The starting design is a 123-residue nanobody set against an endonuclease domain-containing protein from Saprospirales.

Target: MSYKTVLELARWMRTNPTPAEQIFWSKVRNKKFYGLKFYRQYIIEHSNILGSKSFFISDFYCHQGKTIIEIDGDIHHYQMEYDQLREERLIEMEYNILRFENDLVLNNWNAVESELKRKLLL

Starting nanobody: QVQLVETGGGLVQAGGSLRLSCAASGSTFSLFAMGWFRQAPGKEREFVATIISGGGPSYYADSVKGRFTISRDNGKNMVYLQMHSLKPEDTAIYYCAAITSRRGLGVEDWPYWGQGTQVTVSS

This is the structural model for those sequences.
Amino acid sequence: MSYKTVLELARWMRTNPTPAEQIFWSKVRNKKFYGLKFYRQYIIEHSNILGSKSFFISDFYCHQGKTIIEIDGDIHHYQMEYDQLREERLIEMEYNILRFENDLVLNNWNAVESELKRKLLL
Amino acid sequence: QVQLVETGGGLVQAGGSLRLSCAASGSTFSLFAMGWFRQAPGKEREFVATIISGGGPSYYADSVKGRFTISRDNGKNMVYLQMHSLKPEDTAIYYCAAITSRRGLGVEDWPYWGQGTQVTVSS
């Protein structure tokens, strides 16, 4: 898939968030989370073989601690092998990964905030 | 697990048309996207088309724009590839693929794949 198509998809996802993504973004946008800048639907080039590039799109990203934040829905246990391979590649690229369940973001922001502070503001 | 089954492949003369179908089944939930990839003999698998669920957009490889149309059946996990103006260069095994999450792009990044269906376009 070309970078132009990936960029168009990321833009579409930013305008069509899940309910949990909308809540998360409402709490962190405009540096509202302790002055840190967050990006949503962040594009990561993970391979470039003879000019043939491949990309991941992460749910959220913060440059502090090179940290990817992913909000997992009910599908996570149906994709465990794929999620492992994706996570291994991101770790090889020295990203830190935080995962939150949909229900936690929807129903218990205080728990999400506490974990974000622990990982991003130590 | 998501299971994908392609149908509709076959032999067709250049300039002809085919319609491929793909059904997703199993303990399924709403899929984020379904799509088509193809692999010609001795070549790497390449992206053909994708459609995003929930009224989302469709995307096409440049080599098939204007000739191929991806579509889906409302309320079902079915995707179709309508192919027109077929060329010998379109000869390949066509694979249906699916994503259940908003993450993961690229040719080899999709978690679920069908077995493929052969499309052969004769001169």

Numbering runs sequentially along each chain, without an antibody scheme. The nanobody's F32 in CDR1 and I52, P57 and Y59 in CDR2 cover a helical patch around the target's L9 and W12. From CDR3, R102 and R103 reach target acids, while L105 rests among hydrophobic side chains.

Every structure and binding outcome here comes from a prediction model, with nothing measured in the lab. Each step makes its swaps in the nanobody and is compared with the baseline, the best design so far.

## Step 1: Positions 52, 104 and 106

What do I52V, G104V and G106S do? I52 touches the target's L9 and W12, while the glycines brush its F55–I57 strand, with G104 also near Y82 and R86.

Together they are predicted to impair binding sharply, and no reliable pose emerges. Valine may be too short at 52 or too bulky at 104.

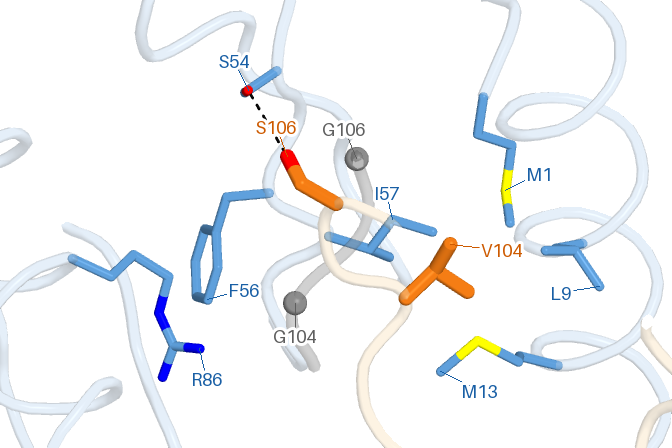
G104V and G106S near target S54, F56 and I57, with old side chains gray, new ones orange and target residues blue. The close-ups each come from a single predicted structure, whose polar contacts are dashed; the discussion ignores those that don't recur across predictions.

## Step 2: Positions 32, 59 and 102

How do F32Y, Y59R and R102K fare? F32 meets target W12 and M13, and Y59 covers T5, E8 and L9. R102 pairs with target E21 and hydrogen-bonds to the backbone of M13 and N16.

Predicted binding falls steeply, leaving the pose uncertain. Added polarity may suit the greasy helix poorly, and lysine offers fewer hydrogen bonds than arginine.

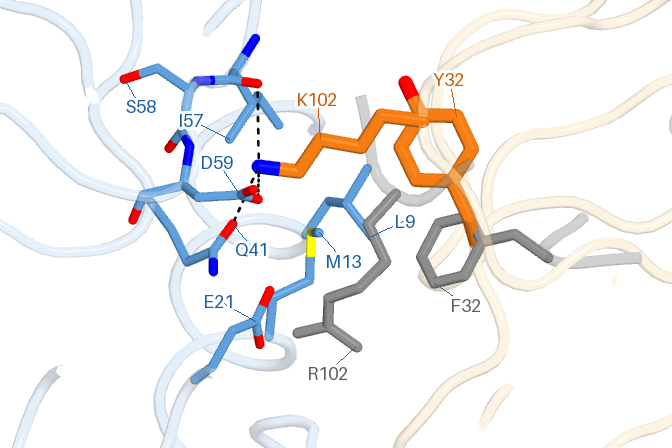
R102K and F32Y with target L9, M13 and E21.

## Step 3: Positions 29, 32 and 103

What about F29L, F32V and R103H? F29 touches target I75 and Y78, F32 touches W12 and M13, and R103 forms salt bridges with E70 and D72.

The trio is predicted to impair binding, with no dependable placement. Histidine, short and mostly neutral, probably cannot replace those salt bridges.

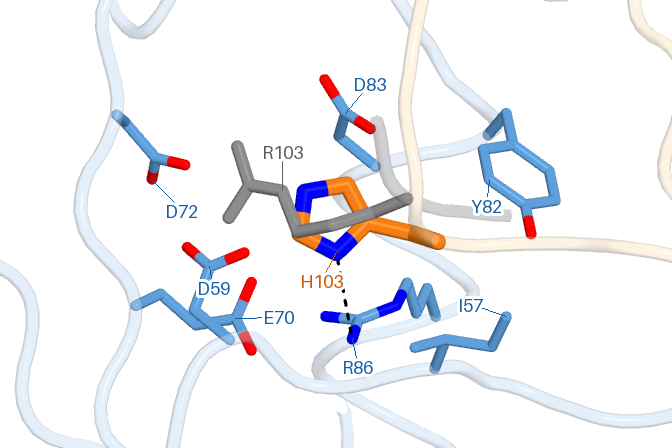
R103H with target D59, E70 and D72.

## Step 4: Positions 29, 53 and 105

Where do F29L, S53A and L105F lead? F29 lies against target I75 and Y78, S53 grazes W12, and L105 sits among M1, V6, L9 and I57.

These swaps are predicted to improve binding and become the baseline. L29 and A53 make no lasting contact, while F105 meets target M1, L9 and I57. R103 gains a backbone hydrogen bond to target I57. The ring may fill the hydrophobic site better, though its share of the gain is not isolated.

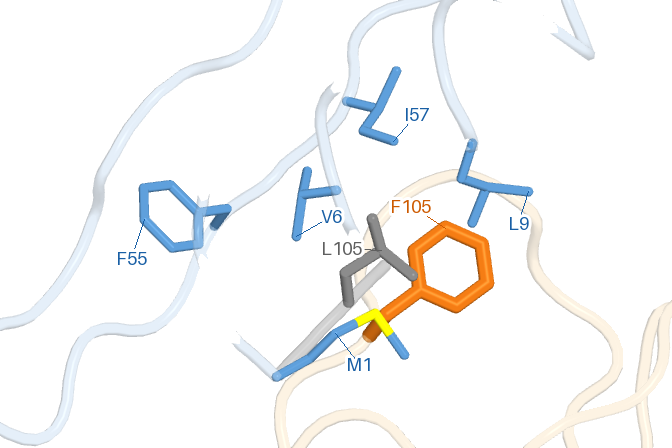
L105F with target M1, V6, L9 and I57.

## Step 5: Positions 100, 102 and 103

What follows from T100V, R102K and R103H? T100 hydrogen-bonds to target Q79, R102 pairs with E21, and R103 bridges D59, E70 and D72.

The modelled loss of binding is large, and the pose is unresolved. Valine lacks threonine's hydroxyl, and histidine likely leaves the acids without a partner.

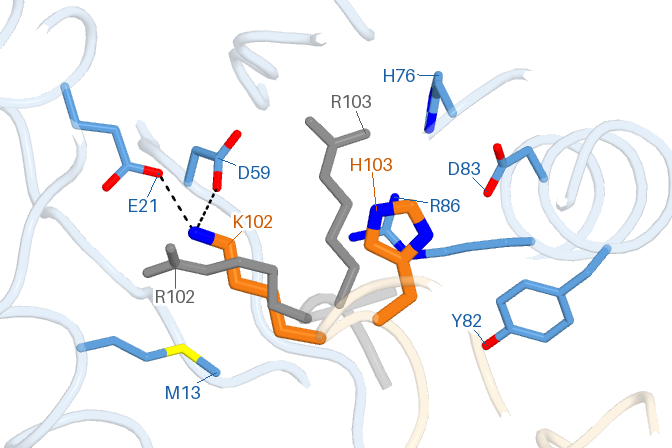
R103H and R102K with target M13, E21 and D59.

## Step 6: Positions 57, 103 and 112

How does the interface respond to P57A, R103Y and Y112H? P57 leans on target W12, R103 occupies the acidic cluster, and Y112 has no stable contact.

This set is predicted to impair binding severely, with no trustworthy pose. Tyrosine has length but no positive charge, a plausible problem among acids.

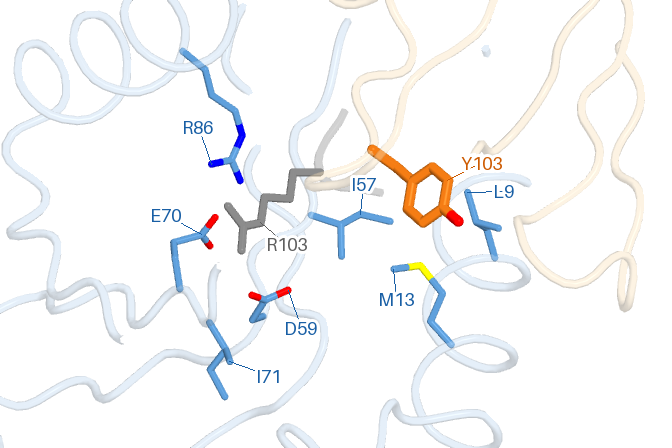
R103Y with target D59, E70 and R86.

## Step 7: Positions 53, 104 and 111

What comes of A53S, G104A and P111N? A53 and P111 have no regular target partner, and G104 skims target F55, F56, I57 and Y82.

Predicted binding improves, and all three carry forward. A104 now rests against target F56, while S53 and N111 still lack lasting contacts. A methyl group may fill a small gap where the earlier valine was too large.

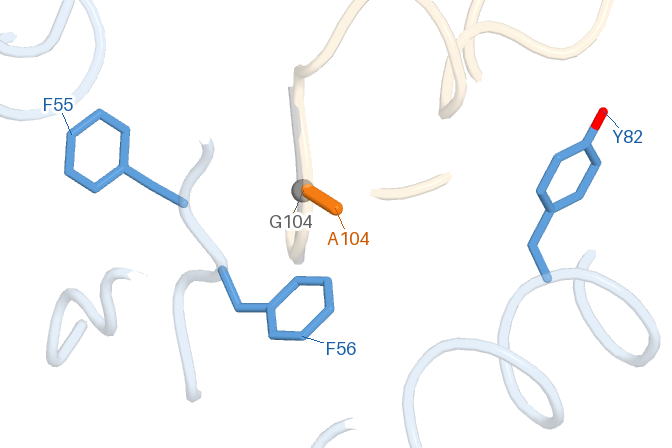
G104A with target F55, F56 and Y82.

## Step 8: Positions 102, 104 and 111

What happens with R102Q, A104S and N111D? R102 contacts target M13 and E21, A104 meets F56, and N111 has no steady partner.

Binding is predicted to suffer badly, and the model cannot settle on a pose. Glutamine gives up the positive charge, and serine may be too polar beside the target's ring.

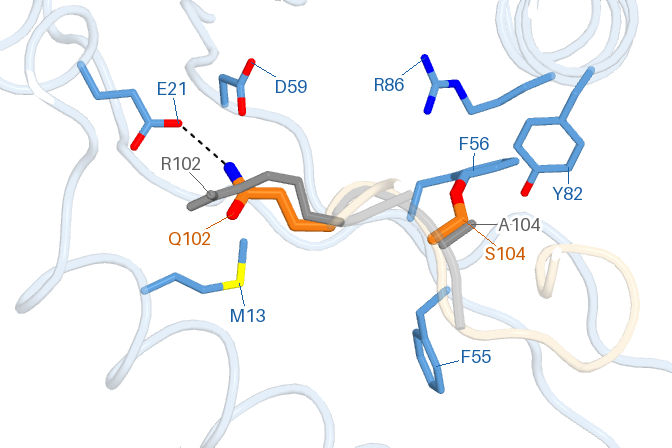
R102Q and A104S with target M13, E21 and F56.

## Step 9: Positions 32, 50 and 59

What is the effect of F32L, T50N and Y59F? F32 spans target L9, W12 and M13, T50 brushes M1, and Y59 covers T5, E8 and L9.

The combination is predicted to impair binding greatly. N50 and F59 keep their predecessors' partners, but L32 loses its hold on the helix, and T100 lets go of target Q79. Leucine may lack the reach of the ring at 32.

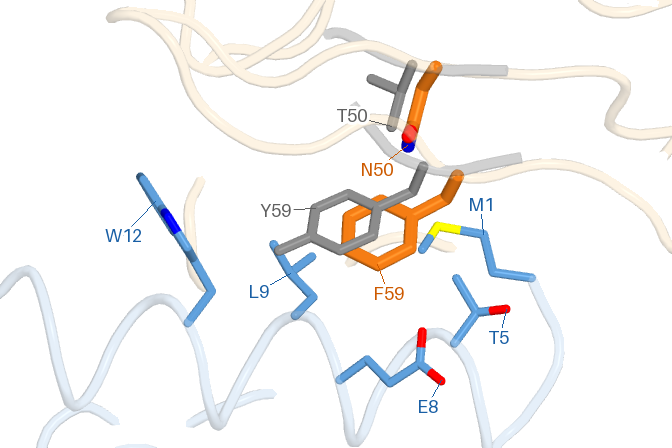
Y59F and T50N with target M1, T5, E8 and L9.

## Step 10: Positions 57 and 59

How do P57E and Y59I play out? The nanobody's P57 touches target W12, and its Y59 touches T5, E8 and L9.

The pair is predicted to improve binding substantially and becomes the baseline. Both new residues keep those partners. In the framework, F47 gains target T5 and D62 forms a salt bridge with K4, although the T100 contact with Q79 and the R102 bridge to E21 disappear. Compact isoleucine may let the framework settle closer, but either swap could be responsible.

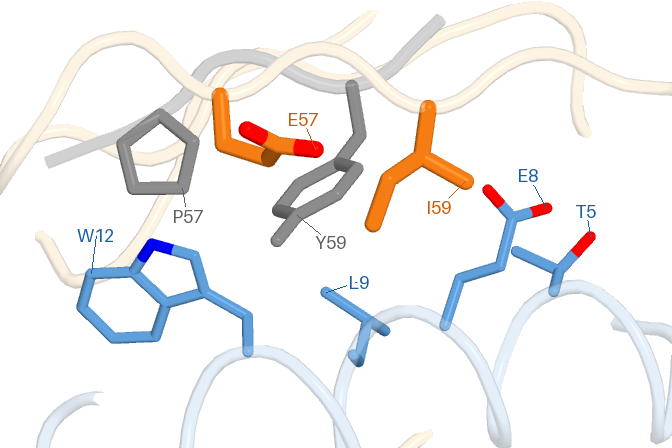
Y59I and P57E with target T5, E8, L9 and W12.

## Step 11: Positions 50, 57 and 102

What do T50G, E57W and R102I bring? T50 grazes target L9, E57 lies along W12, and R102 contacts M13.

Modelled binding drops heavily, without a credible pose. Tryptophan may crowd target W12, and isoleucine cannot reproduce arginine's long, polar reach.

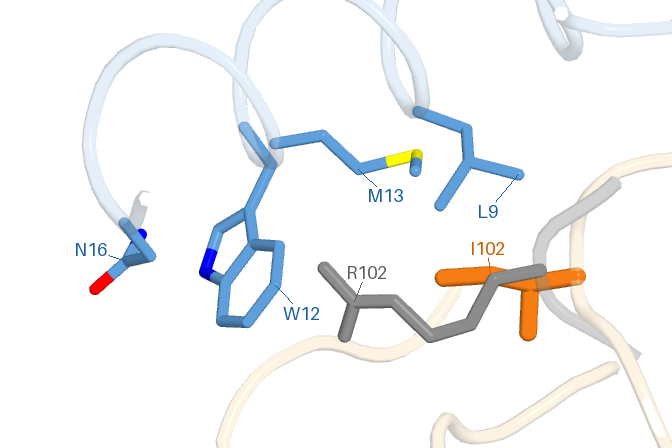
R102I with target W12, M13 and N16.

## Step 12: Positions 52 and 105

How do I52M and F105L compare? I52 meets target L9 and W12. F105 touches target L9 and I57, and their neighbor F55 shares a backbone hydrogen bond with it.

They are predicted to impair binding markedly, and the placement is uncertain. Both remain hydrophobic, so shape probably matters here as well as greasiness.

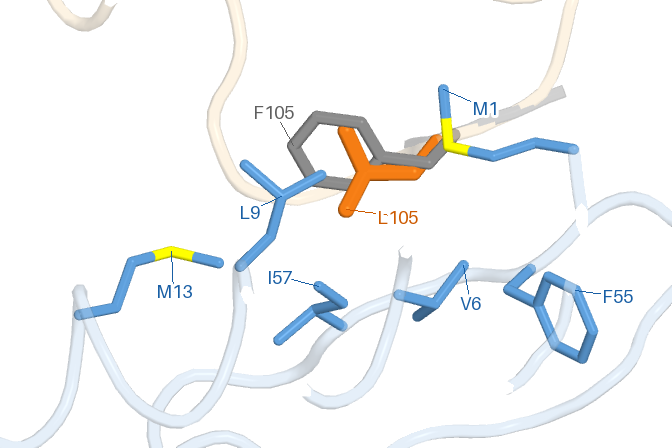
F105L with target V6, L9, F55 and I57.

## Step 13: Positions 50, 57 and 106

Where do T50G, E57D and G106N leave things? T50 skims target L9, E57 touches W12, and G106 lightly meets M1, K53 and S54.

Predicted binding is much weaker. D57 keeps target W12, and N106 gains S54 and a hydrogen bond to the F55 backbone. However, the nanobody's I52 loses target L9 and its I59 loses T5, suggesting that a looser grip on the helix outweighs the additions.

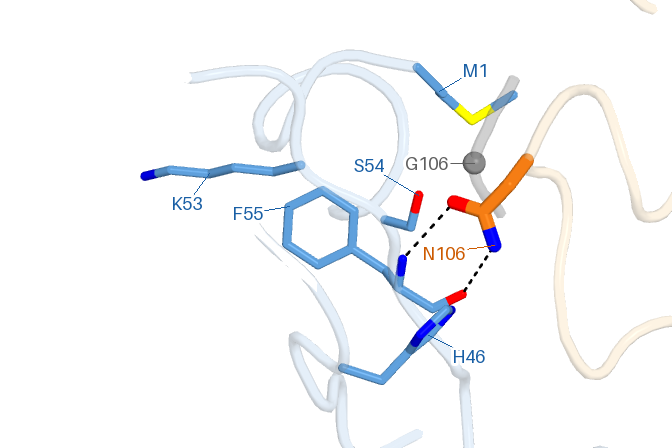
G106N with target K53, S54 and F55.

## Step 14: Positions 59 and 110

What results from I59M and W110D? I59 covers target T5, E8 and L9, and W110 rests on M1.

A large impairment of binding is predicted, with no convincing pose. Aspartate replaces a broad hydrophobic surface with a charge, and flexible methionine may fit the helix less snugly.

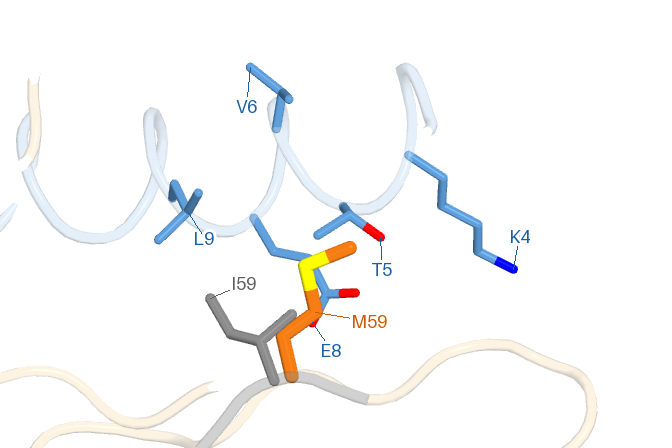
I59M laid onto the earlier design's pose, with target T5, E8 and L9.

## Step 15: Positions 59, 105 and 108

How do I59F, F105L and E108T turn out? I59 lies over target T5, E8 and L9, F105 meets L9, F55 and I57, and E108 hydrogen-bonds to S54.

These are predicted to impair binding considerably. F59 trades target T5 for W12, while L105 keeps its partners and adds V6. T108 loses the hydrogen bond, and W110 leaves target M1. Those losses may contribute, but the contacts do not fully explain the drop.

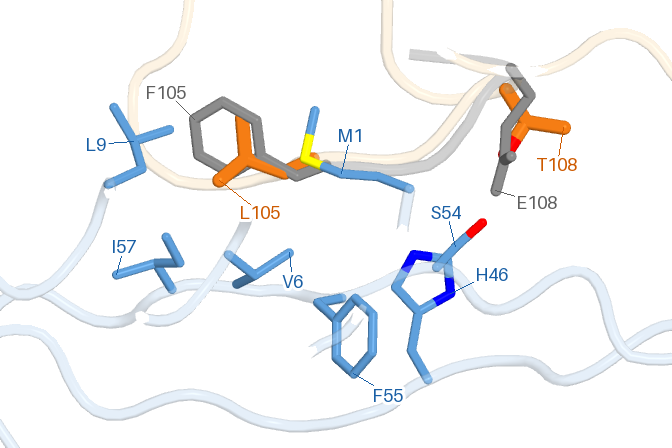
F105L and E108T with target L9, S54, F55 and I57.

## Step 16: Positions 103, 106 and 109

What changes with R103K, G106E and D109Q? R103 bridges target D59, E70 and D72, with hydrogen bonds to I57, I71 and R86. G106 grazes target M1, K53 and S54, and D109 hydrogen-bonds to Y82.

Binding is predicted to weaken sharply, and the pose shifts. K103 keeps the salt bridges but loses those hydrogen bonds. E106 reaches target S54 and F55, and Q109 touches Y82 without bonding to it. Charge alone may be insufficient at 103.

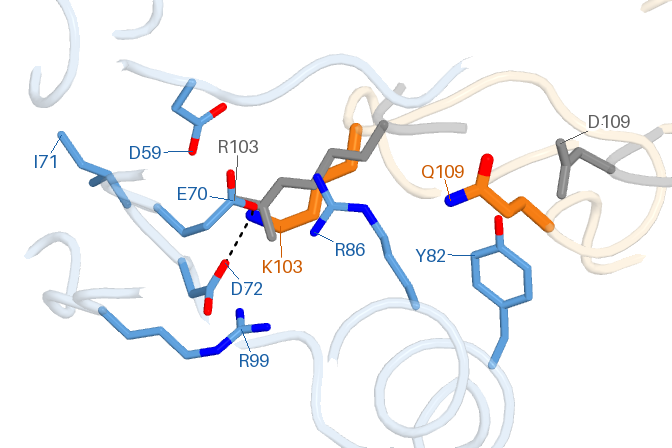
R103K and D109Q with target D59, E70, D72 and Y82.

## What the predictions favor

The best design comes from step 10. It carries F29L, P57E, Y59I, G104A, L105F and P111N, and is predicted to bind far better than the start, with a confidently modelled interface.

Final nanobody: QVQLVETGGGLVQAGGSLRLSCAASGSTLSLFAMGWFRQAPGKEREFVATIISGGGESIYADSVKGRFTISRDNGKNMVYLQMHSLKPEDTAIYYCAAITSRRAFGVEDWNYWGQGTQVTVSS

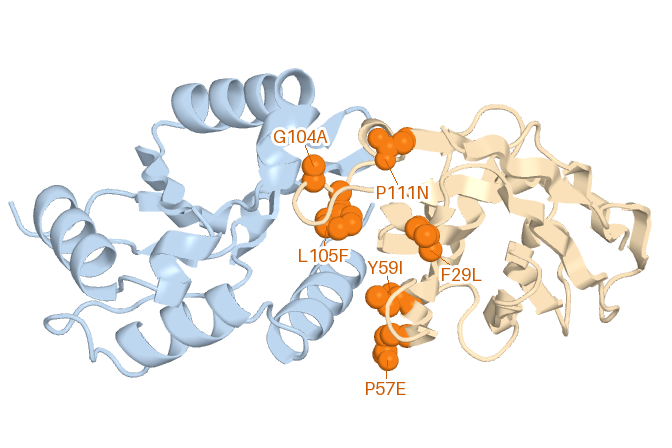
The final complex, with the target pale blue, the nanobody pale orange and side chains that differ from the start as orange spheres.

Because swaps always came in groups, preferences at single positions are inferences. Over the target's T5–M13 helix, the predictions favor an aromatic F32, branched I52 and I59, and E57 alongside target W12. The nanobody's F37, F47 and W110 cover target M1, while its D62 and K65 pair with target K4 and E8.

In CDR3, they favor R103 for the target's acidic D59, E70 and D72, and R102 beside target M13. A small, nonpolar A104 fits against target F56, and an aromatic F105 meets target L9 and I57. E108 and D109 supply hydrogen bonds to target S54 and Y82.

The changes to avoid are those seen only in designs with weaker predicted binding: replacing either arginine, even with lysine, altering F32 or I52, enlarging G106, putting valine or serine at 104, or trading W110 for an acid.